Nanobody design against the RNA-binding protein KhpA

An arginine stands out from a helix of KhpA, between a glycine-containing basic loop and a strand edge lined with aspartates. The target is this RNA-binding protein from a Deltaproteobacteria bacterium, and the binder is a nanobody. Nothing here has been assayed: all structures and effects on binding are model predictions.

Target sequence: MKELVTFIARTLAEEPEEVEVHAAEDHVIELRLAPDDVGRIIGRRGKTAKAIRTLLAVGGDGWDLDIAGHGEDDEDEDGDVDEDDRD

Starting nanobody: QVQLVESGGSLVQPGGSLRLSCAASGRISSSYHVGWFRQAPGKEREFVAAIRWSSGSTNYADSAKGRFTLSRDNTKNTVYLQMNSLKPDDTAVYYCAAGELITPGLGAEYVAYWGQGTQVTVSS

Modelled complex:
């Protein structure tokens, strides 16, 4: 699954060398790419990303997809209270 | 298929507080962001705040920082926007939004799911 996401993302990206794909512990494929490529991989109304998720679902292992640009993840700098850590 | 239902919009005085809720029906991907946009009359819909479902990490528009707090309740599939120190400029329809990535730099056109909106009016 990781390799499929990598192939798709590099095919769509204008900076394919910036594409990074990692399989995280909780069945999440983390896709990181150049900030200017994020919109290409998501697509209007999320349609491209939904298609990628459909392909992952065919694999049957319940992989989720997490898309972000490099440095865009968790960028809140105001020191907000985080109340959802009680899993 | 996800449906988003907002509630909590009301008329409040300047300086007042209000808490908006967005209940999601259906399964929310752990990787999705859920958050809020708002639209004042005659303006484009603008980002307010979003939370990454898996980590609980939040991101705020400059206009919301220090005054608004976004939180979630995983047991109810609900996101809350606590709005304090409200100003007349905060008057808008507030829309719940969900999608792969919701940040100040990524426009509303990439949002996958929208709620119906809830009206917030700040007036003396």
């Amino acid at each position: 699954m990781k390799e499929l996401v990598t192939f798709i993302a590099r095919t769509l990206a204008e900076e394919p060398e910036e594409v990074e794909v990692h399989a995280a512990e909780d069945h999440v494929i983390e896709l990181r790419l150049a900030p200017d490529d994020v919109g290409r991989i998501i697509g209007r109304r999320g349609k491209t990303a939904k298609a990628i998720r459909t392909l992952l679902a065919v694999g049957g292992d319940g992989w989720d997809l997490d898309i972000a640009g490099h440095g865009e993840d968790d960028e809140d700098e105001d020191g907000d209270v985080d109340e959802d850590d009680r899993d | 298929q996800v449906q988003l239902v907002e509630s909590g919009g009301s008329l409040v005085q300047p300086g007042g507080s209000l808490r908006l809720s967005c209940a999601a029906s259906g399964r929310i991907s752990s990787s999705y962001h859920v958050g809020w946009f708002r639209q004042a009359p005659g303006k484009e819909r603008e980002f307010v705040a979003a939370i990454r479902w898996s980590s609980g990490s939040t991101n705020y528009a400059d206009s919301a920082k220090g005054r608004f707090t976004l939180s979630r309740d995983n047991t109810k599939n609900t996101v809350y926007l606590q709005m304090n120190s409200l100003k007349p400029d905060d008057t808008a329809v507030y829309y719940c939004a969900a999608g792969e990535l919701i940040t100040p730099g990524l426009g509303a056109e990439y949002v996958a799911y929208w709620g119906q909106g809830t009206q917030v009016t700040v007036s003396s």

The arginine is target R53. Numbering runs sequentially along each chain and follows no antibody scheme. Every mutation is in the nanobody and is made on the current lead, initially the starting design, which has no reliably modelled position on the target.

The T58F/L101I substitutions are predicted to be about neutral for affinity. One adds an aromatic ring to CDR2, and the other moves the branch point of a hydrophobic side chain in CDR3. Neither the variant nor its parent docks convincingly, so there are no contacts to compare, and the starting design remains the lead.

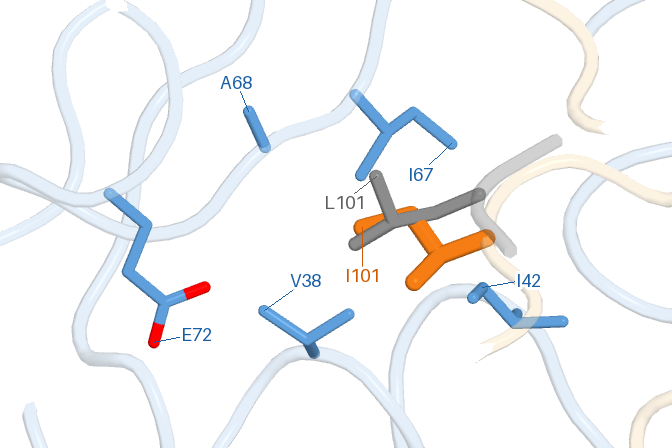
L101I near target V38, I42, I67 and A68, with the old side chain in gray, the new one in orange and target residues in blue. These views use one predicted model apiece and draw its polar contacts as dashes; only those that persist from model to model count as bonds in the text.

The S29A/Y110R variant is predicted to bind less strongly than the current lead. It removes a hydroxyl from CDR1 and trades a CDR3 aromatic ring for a positive charge. The binding mode is still undefined, so the loss has no structural explanation.

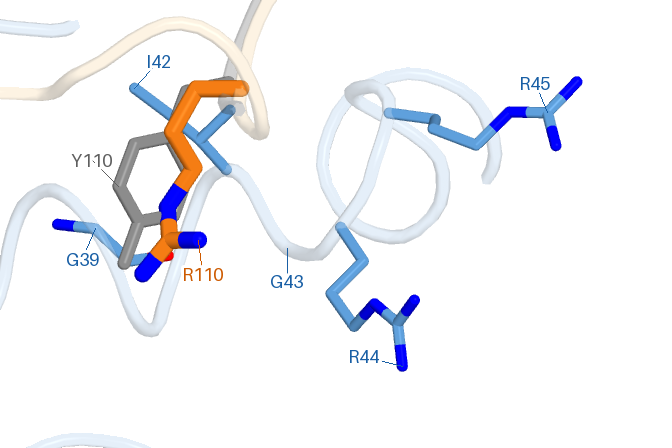
Y110R beside target G39, I42, G43, R44 and R45.

For E100V, the computed verdict is destabilizing for binding. A CDR3 carboxylate gives way to a small hydrophobic branch. Since this is the only mutation, the acid may be useful, though without a dependable pose its partner cannot be identified.

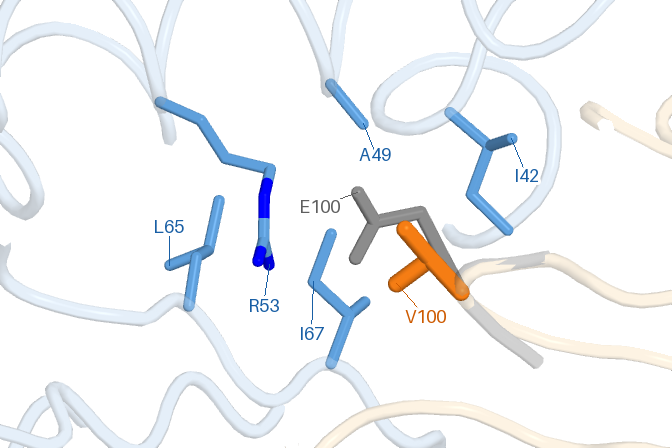
E100V among target I42, A49, R53, L65 and I67.

With Y32E/S55L, binding would probably be compromised, according to the model. CDR1 exchanges a ring for an acid while CDR2 gains a hydrophobic side chain. Again no arrangement of the two proteins is trustworthy, and the mutations cannot be judged separately.

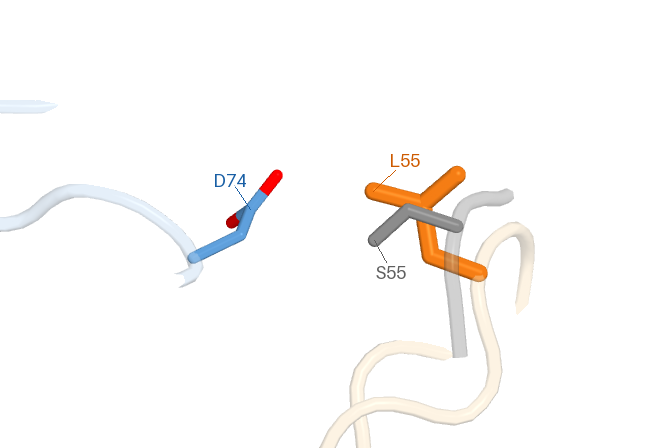
S55L near target D74.

The R52K/S55D substitutions enhance predicted affinity, and a credible pose appears. In CDR2, K52 forms a salt bridge with target D66, although it also lies near the like charge of target R32. D55 has no persistent partner. The smaller lysine head may suit this mixed-charge strand surface better than arginine, but neither mutation is tested alone. The variant becomes the current lead.

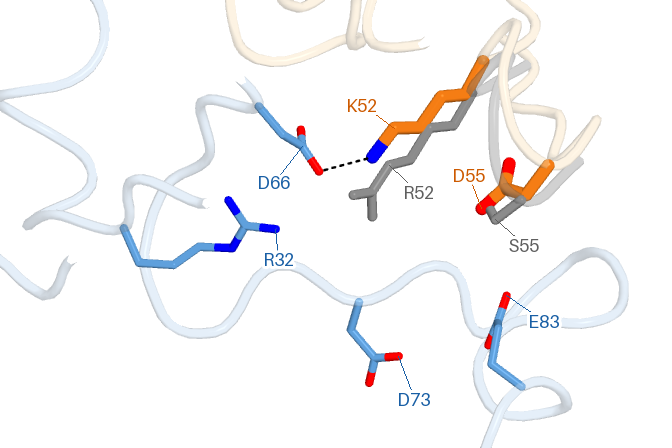
R52K and S55D with target R32, D66, D73 and E83.

The S31K variant is expected to bind far less strongly than the current lead. In CDR1, S31 donates or accepts a hydrogen bond at the backbone of target L65 and rests against target D66. With lysine there, the pose is no longer reliable. Nearby aspartates might seem to invite a positive charge, but a long side chain probably cannot replace a short hydroxyl held close to the strand.

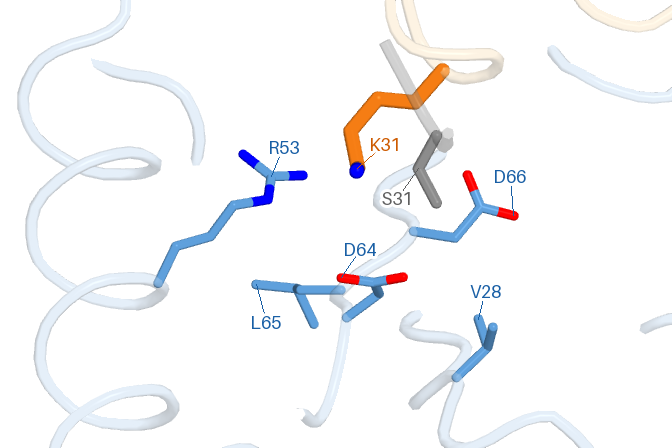
S31K with target V28, R53, D64, L65 and D66.

For S29F/L106T/Y113R, the predicted verdict is strongly destabilizing. In the lead, S29 hydrogen-bonds to target R53 and D64, L106 grazes target V38, G39 and I42, and Y113 lies against target K50. The variant has no convincing pose. Phenylalanine cannot make the serine's side-chain bonds, threonine offers less hydrophobic surface, and arginine could repel K50. Any of these might contribute.

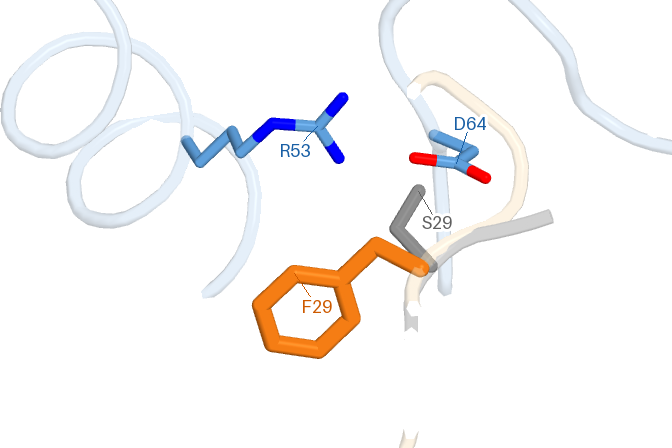
S29F near target R53 and D64, with the variant overlaid on the earlier design's pose.

If S31N/Y32W were made, modelled binding would be weakened. These CDR1 neighbors hold different parts of the site, with S31 at the strand around target L65 and Y32 against target R53. Both side chains grow, and the docking becomes uncertain. Crowding is a plausible cause, though it cannot be assigned to either position.

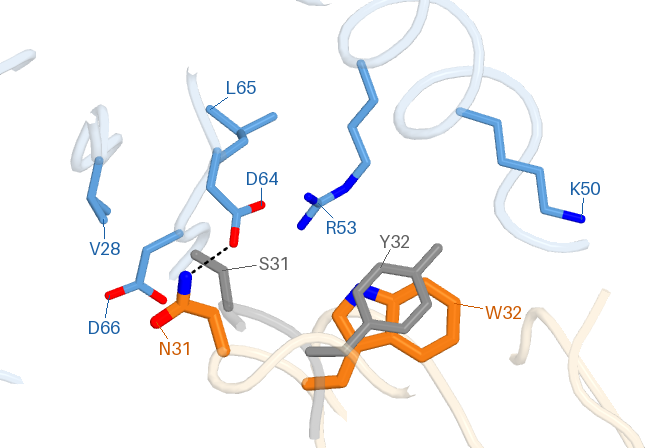
S31N and Y32W with target K50, R53, D64, L65 and D66.

The S31G/Y110N/Y113F substitutions sharply reduce predicted affinity. They remove the S31 hydroxyl, the Y110 ring that covers target G39, I42 and G43, and the hydroxyl of Y113 beside target K50. No dependable pose survives. Glycines leave backbone exposed for a flat ring to lie on, so asparagine may be a poor substitute at 110, but the three effects are entangled.

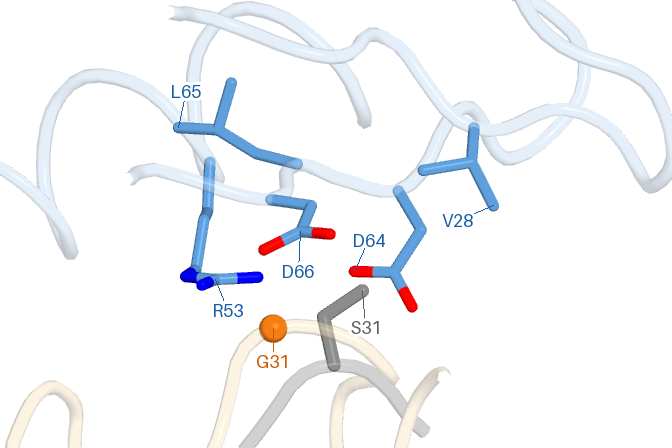
S31G with target V28, R53, D64, L65 and D66.

It seems from the model that S57R/Y110H binds about as strongly as the current lead. S57 has no lasting contact, whereas R57 forms a salt bridge with E77 in the target's acidic tail. H110 still rests on target G39 and hydrogen-bonds to the backbone of G39 and G43, but gives up the tyrosine's packing on I42 and G43. The new polar contacts may merely offset that loss, and the lead is unchanged.

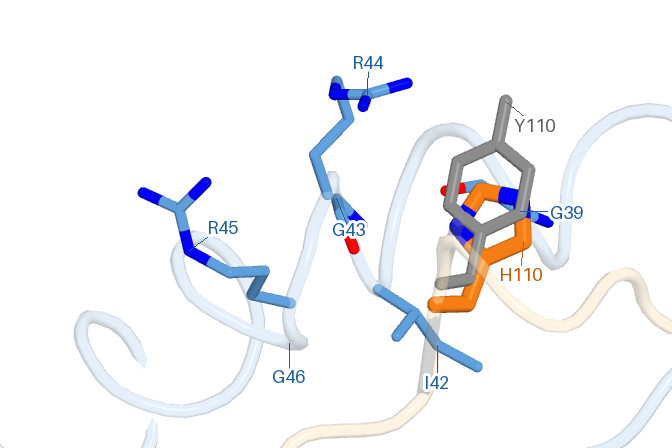
Y110H beside target G39, I42, G43, R44 and R45.

For Y32H/E100D/Y113W, the computed verdict is stabilizing. H32 keeps the tyrosine's packing on target R53 and adds a hydrogen bond to it. D100, like the glutamate before it, forms a salt bridge with R53 and sits against target I42, A49 and I67. W113 presents a broader ring to target K50. The pose shifts, and S31 loses its bond to the L65 backbone. Closer engagement of the two basic residues may outweigh that cost, though this variant cannot apportion the gain. All three mutations enter the lead.

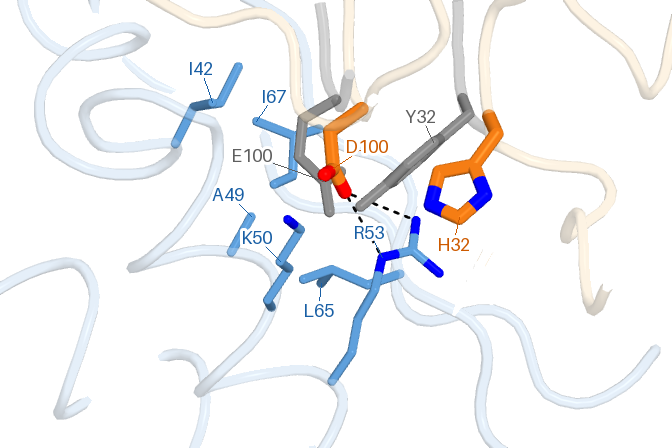
E100D and Y32H around target I42, A49, K50, R53 and I67.

L101W would probably compromise binding, going by the prediction. L101 only brushes target V38, I42, I67 and A68, while tryptophan packs against V38, I42, A68 and E72. However, the nanobody moves, losing the S31 backbone hydrogen bond to target D64 and the packing of L106 on V38. The large ring appears to gain local contact at the expense of the fit elsewhere, and leucine stays.

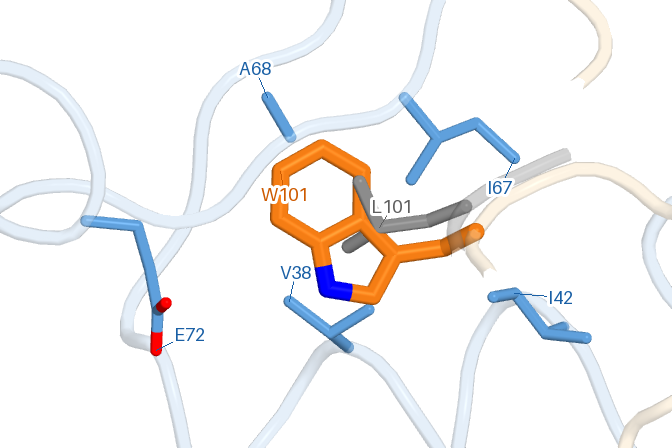
L101W against target V38, I42, I67, A68 and E72.

The G56V/I102L substitutions enhance computed affinity. In CDR2, G56 has no consistent contact, and V56 just reaches D84 in the target's tail. Position 102 in CDR3 has no regular partner before or after. The pose shifts, so an effect on loop shape is possible, but the contacts do not explain the gain. This variant is now the current lead.

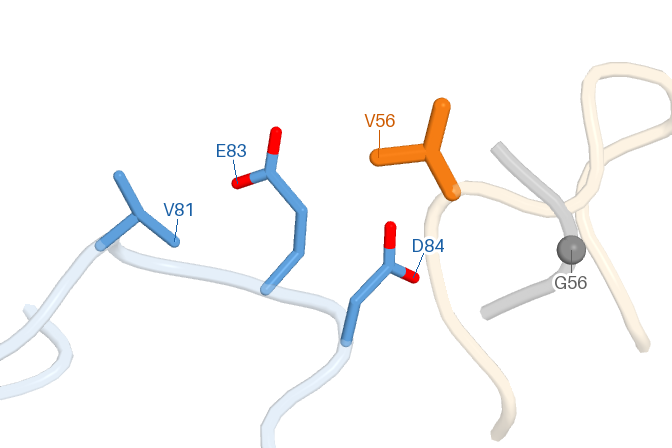
G56V near target V81, E83 and D84.

The V111Y variant is predicted to bind much less strongly than the current lead. V111 sits in CDR3, in glancing contact with R45 and G46 of the target's basic loop, and with tyrosine the complex cannot be placed reliably. The ring may be too bulky there, or may disturb the conformation of CDR3 itself.

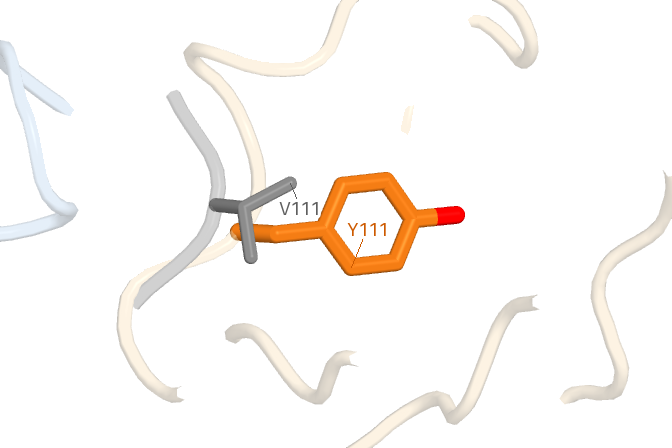
V111Y, with the variant overlaid on the earlier design's pose and no target residue close enough to draw.

For W113Y, the modelled verdict is destabilizing. This reversion isolates a mutation introduced earlier. Tryptophan packs against target K50, while the restored tyrosine holds no stable contact. Tyrosine does reach K50 in the earlier pose, so the larger indole seems to be needed in the present one. Its broad face suits both the lysine's hydrocarbon stem and its charge.

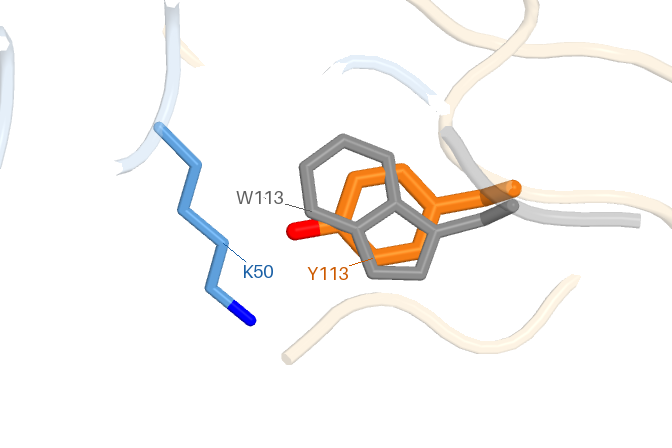
W113Y beside target K50.

If S29N/W113M were made, predicted binding would suffer. N29 only skims target R53 and D64, where serine makes hydrogen bonds, and M113 fails to keep the tryptophan's contact with K50. Simply being polar at 29 or hydrophobic at 113 appears insufficient to preserve these contacts, although the loss cannot be divided between the mutations.

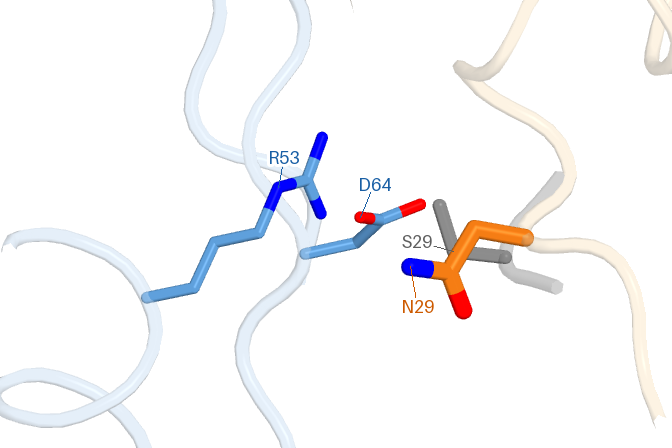
S29N with target R53 and D64.

The A112Y substitution greatly reduces expected affinity. In the lead, the CDR3 alanine lightly touches target R45, G46 and K50, and the tyrosine variant has no credible pose. As at position 111, a light contact need not mean spare room: the side chain probably has to stay small for CDR3 to approach the target's loop.

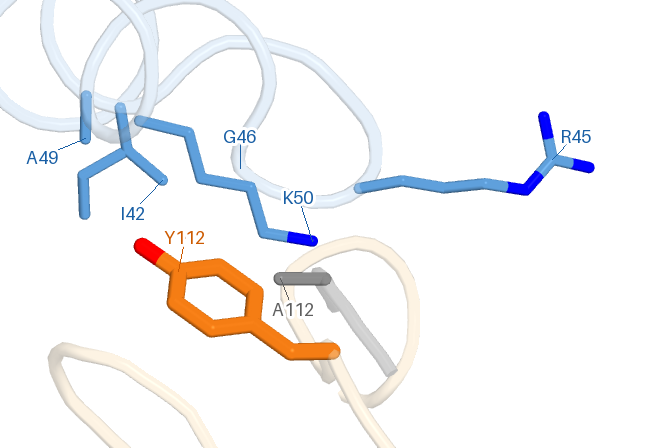
A112Y with target I42, R45, G46, A49 and K50.

It seems that the S30G variant binds more strongly than the current lead, as modelled. S30 makes only marginal contact with target D64, whereas G30 hydrogen-bonds to it through its backbone. Glycine's freedom of conformation may let CDR1 turn its main chain toward the aspartate. The mutation is kept.

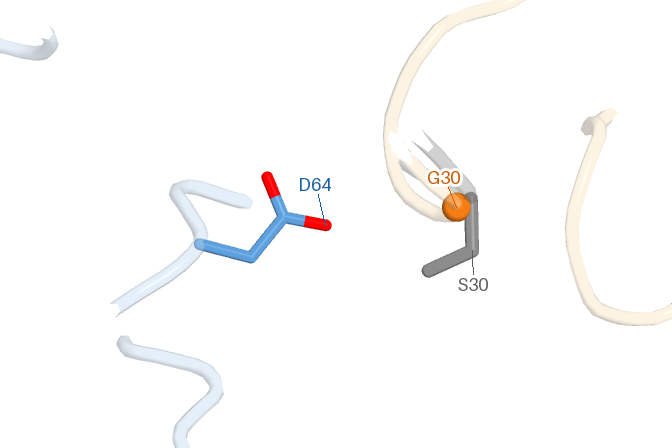
S30G beside target D64.

This variant is the best design overall, with a confidently modelled interface and far better predicted binding than the start. It carries S30G/Y32H/R52K/S55D/G56V/E100D/I102L/Y113W.

Final nanobody: QVQLVESGGSLVQPGGSLRLSCAASGRISGSHHVGWFRQAPGKEREFVAAIKWSDVSTNYADSAKGRFTLSRDNTKNTVYLQMNSLKPDDTAVYYCAAGDLLTPGLGAEYVAWWGQGTQVTVSS

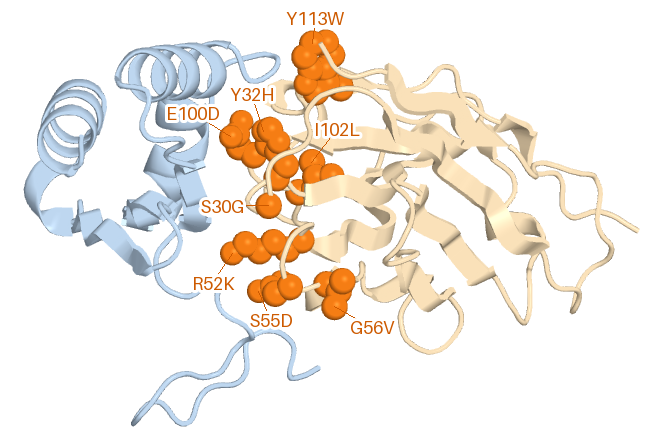
The whole final complex, with the target in pale blue, the nanobody in pale orange and side chains that differ from the start as orange spheres.

The predictions favor a binder that surrounds target R53 with an acid at 100 for a salt bridge, a ring at 32 for packing and serine at 29 for hydrogen bonding. Along the target strand they favor small CDR1 residues, with S29, G30 and S31 all bonding to D64, the glycine through its backbone. Target D66 takes packing from S31 and a salt bridge from K52, despite the nearby target R32.

On the helices and basic loop, the predictions favor tryptophan at 113 against target K50, leucine at 106 against V38, and a ring at 110 over G39, I42 and G43. Tyrosine fills that last role, and histidine is tolerated in combination with S57R. The main chain of nanobody E109 adds a hydrogen bond to the backbone of target R45.

The modelled results argue against lysine at 31, valine in place of the acid at 100, tyrosine at 111 or 112, and a smaller side chain at 113. Tryptophan at 101 is also disfavored, even though it adds local packing. Contacts with the acidic tail have no demonstrated benefit of their own, so the predictions give priority to preserving the fit around target R53, D64, D66 and K50.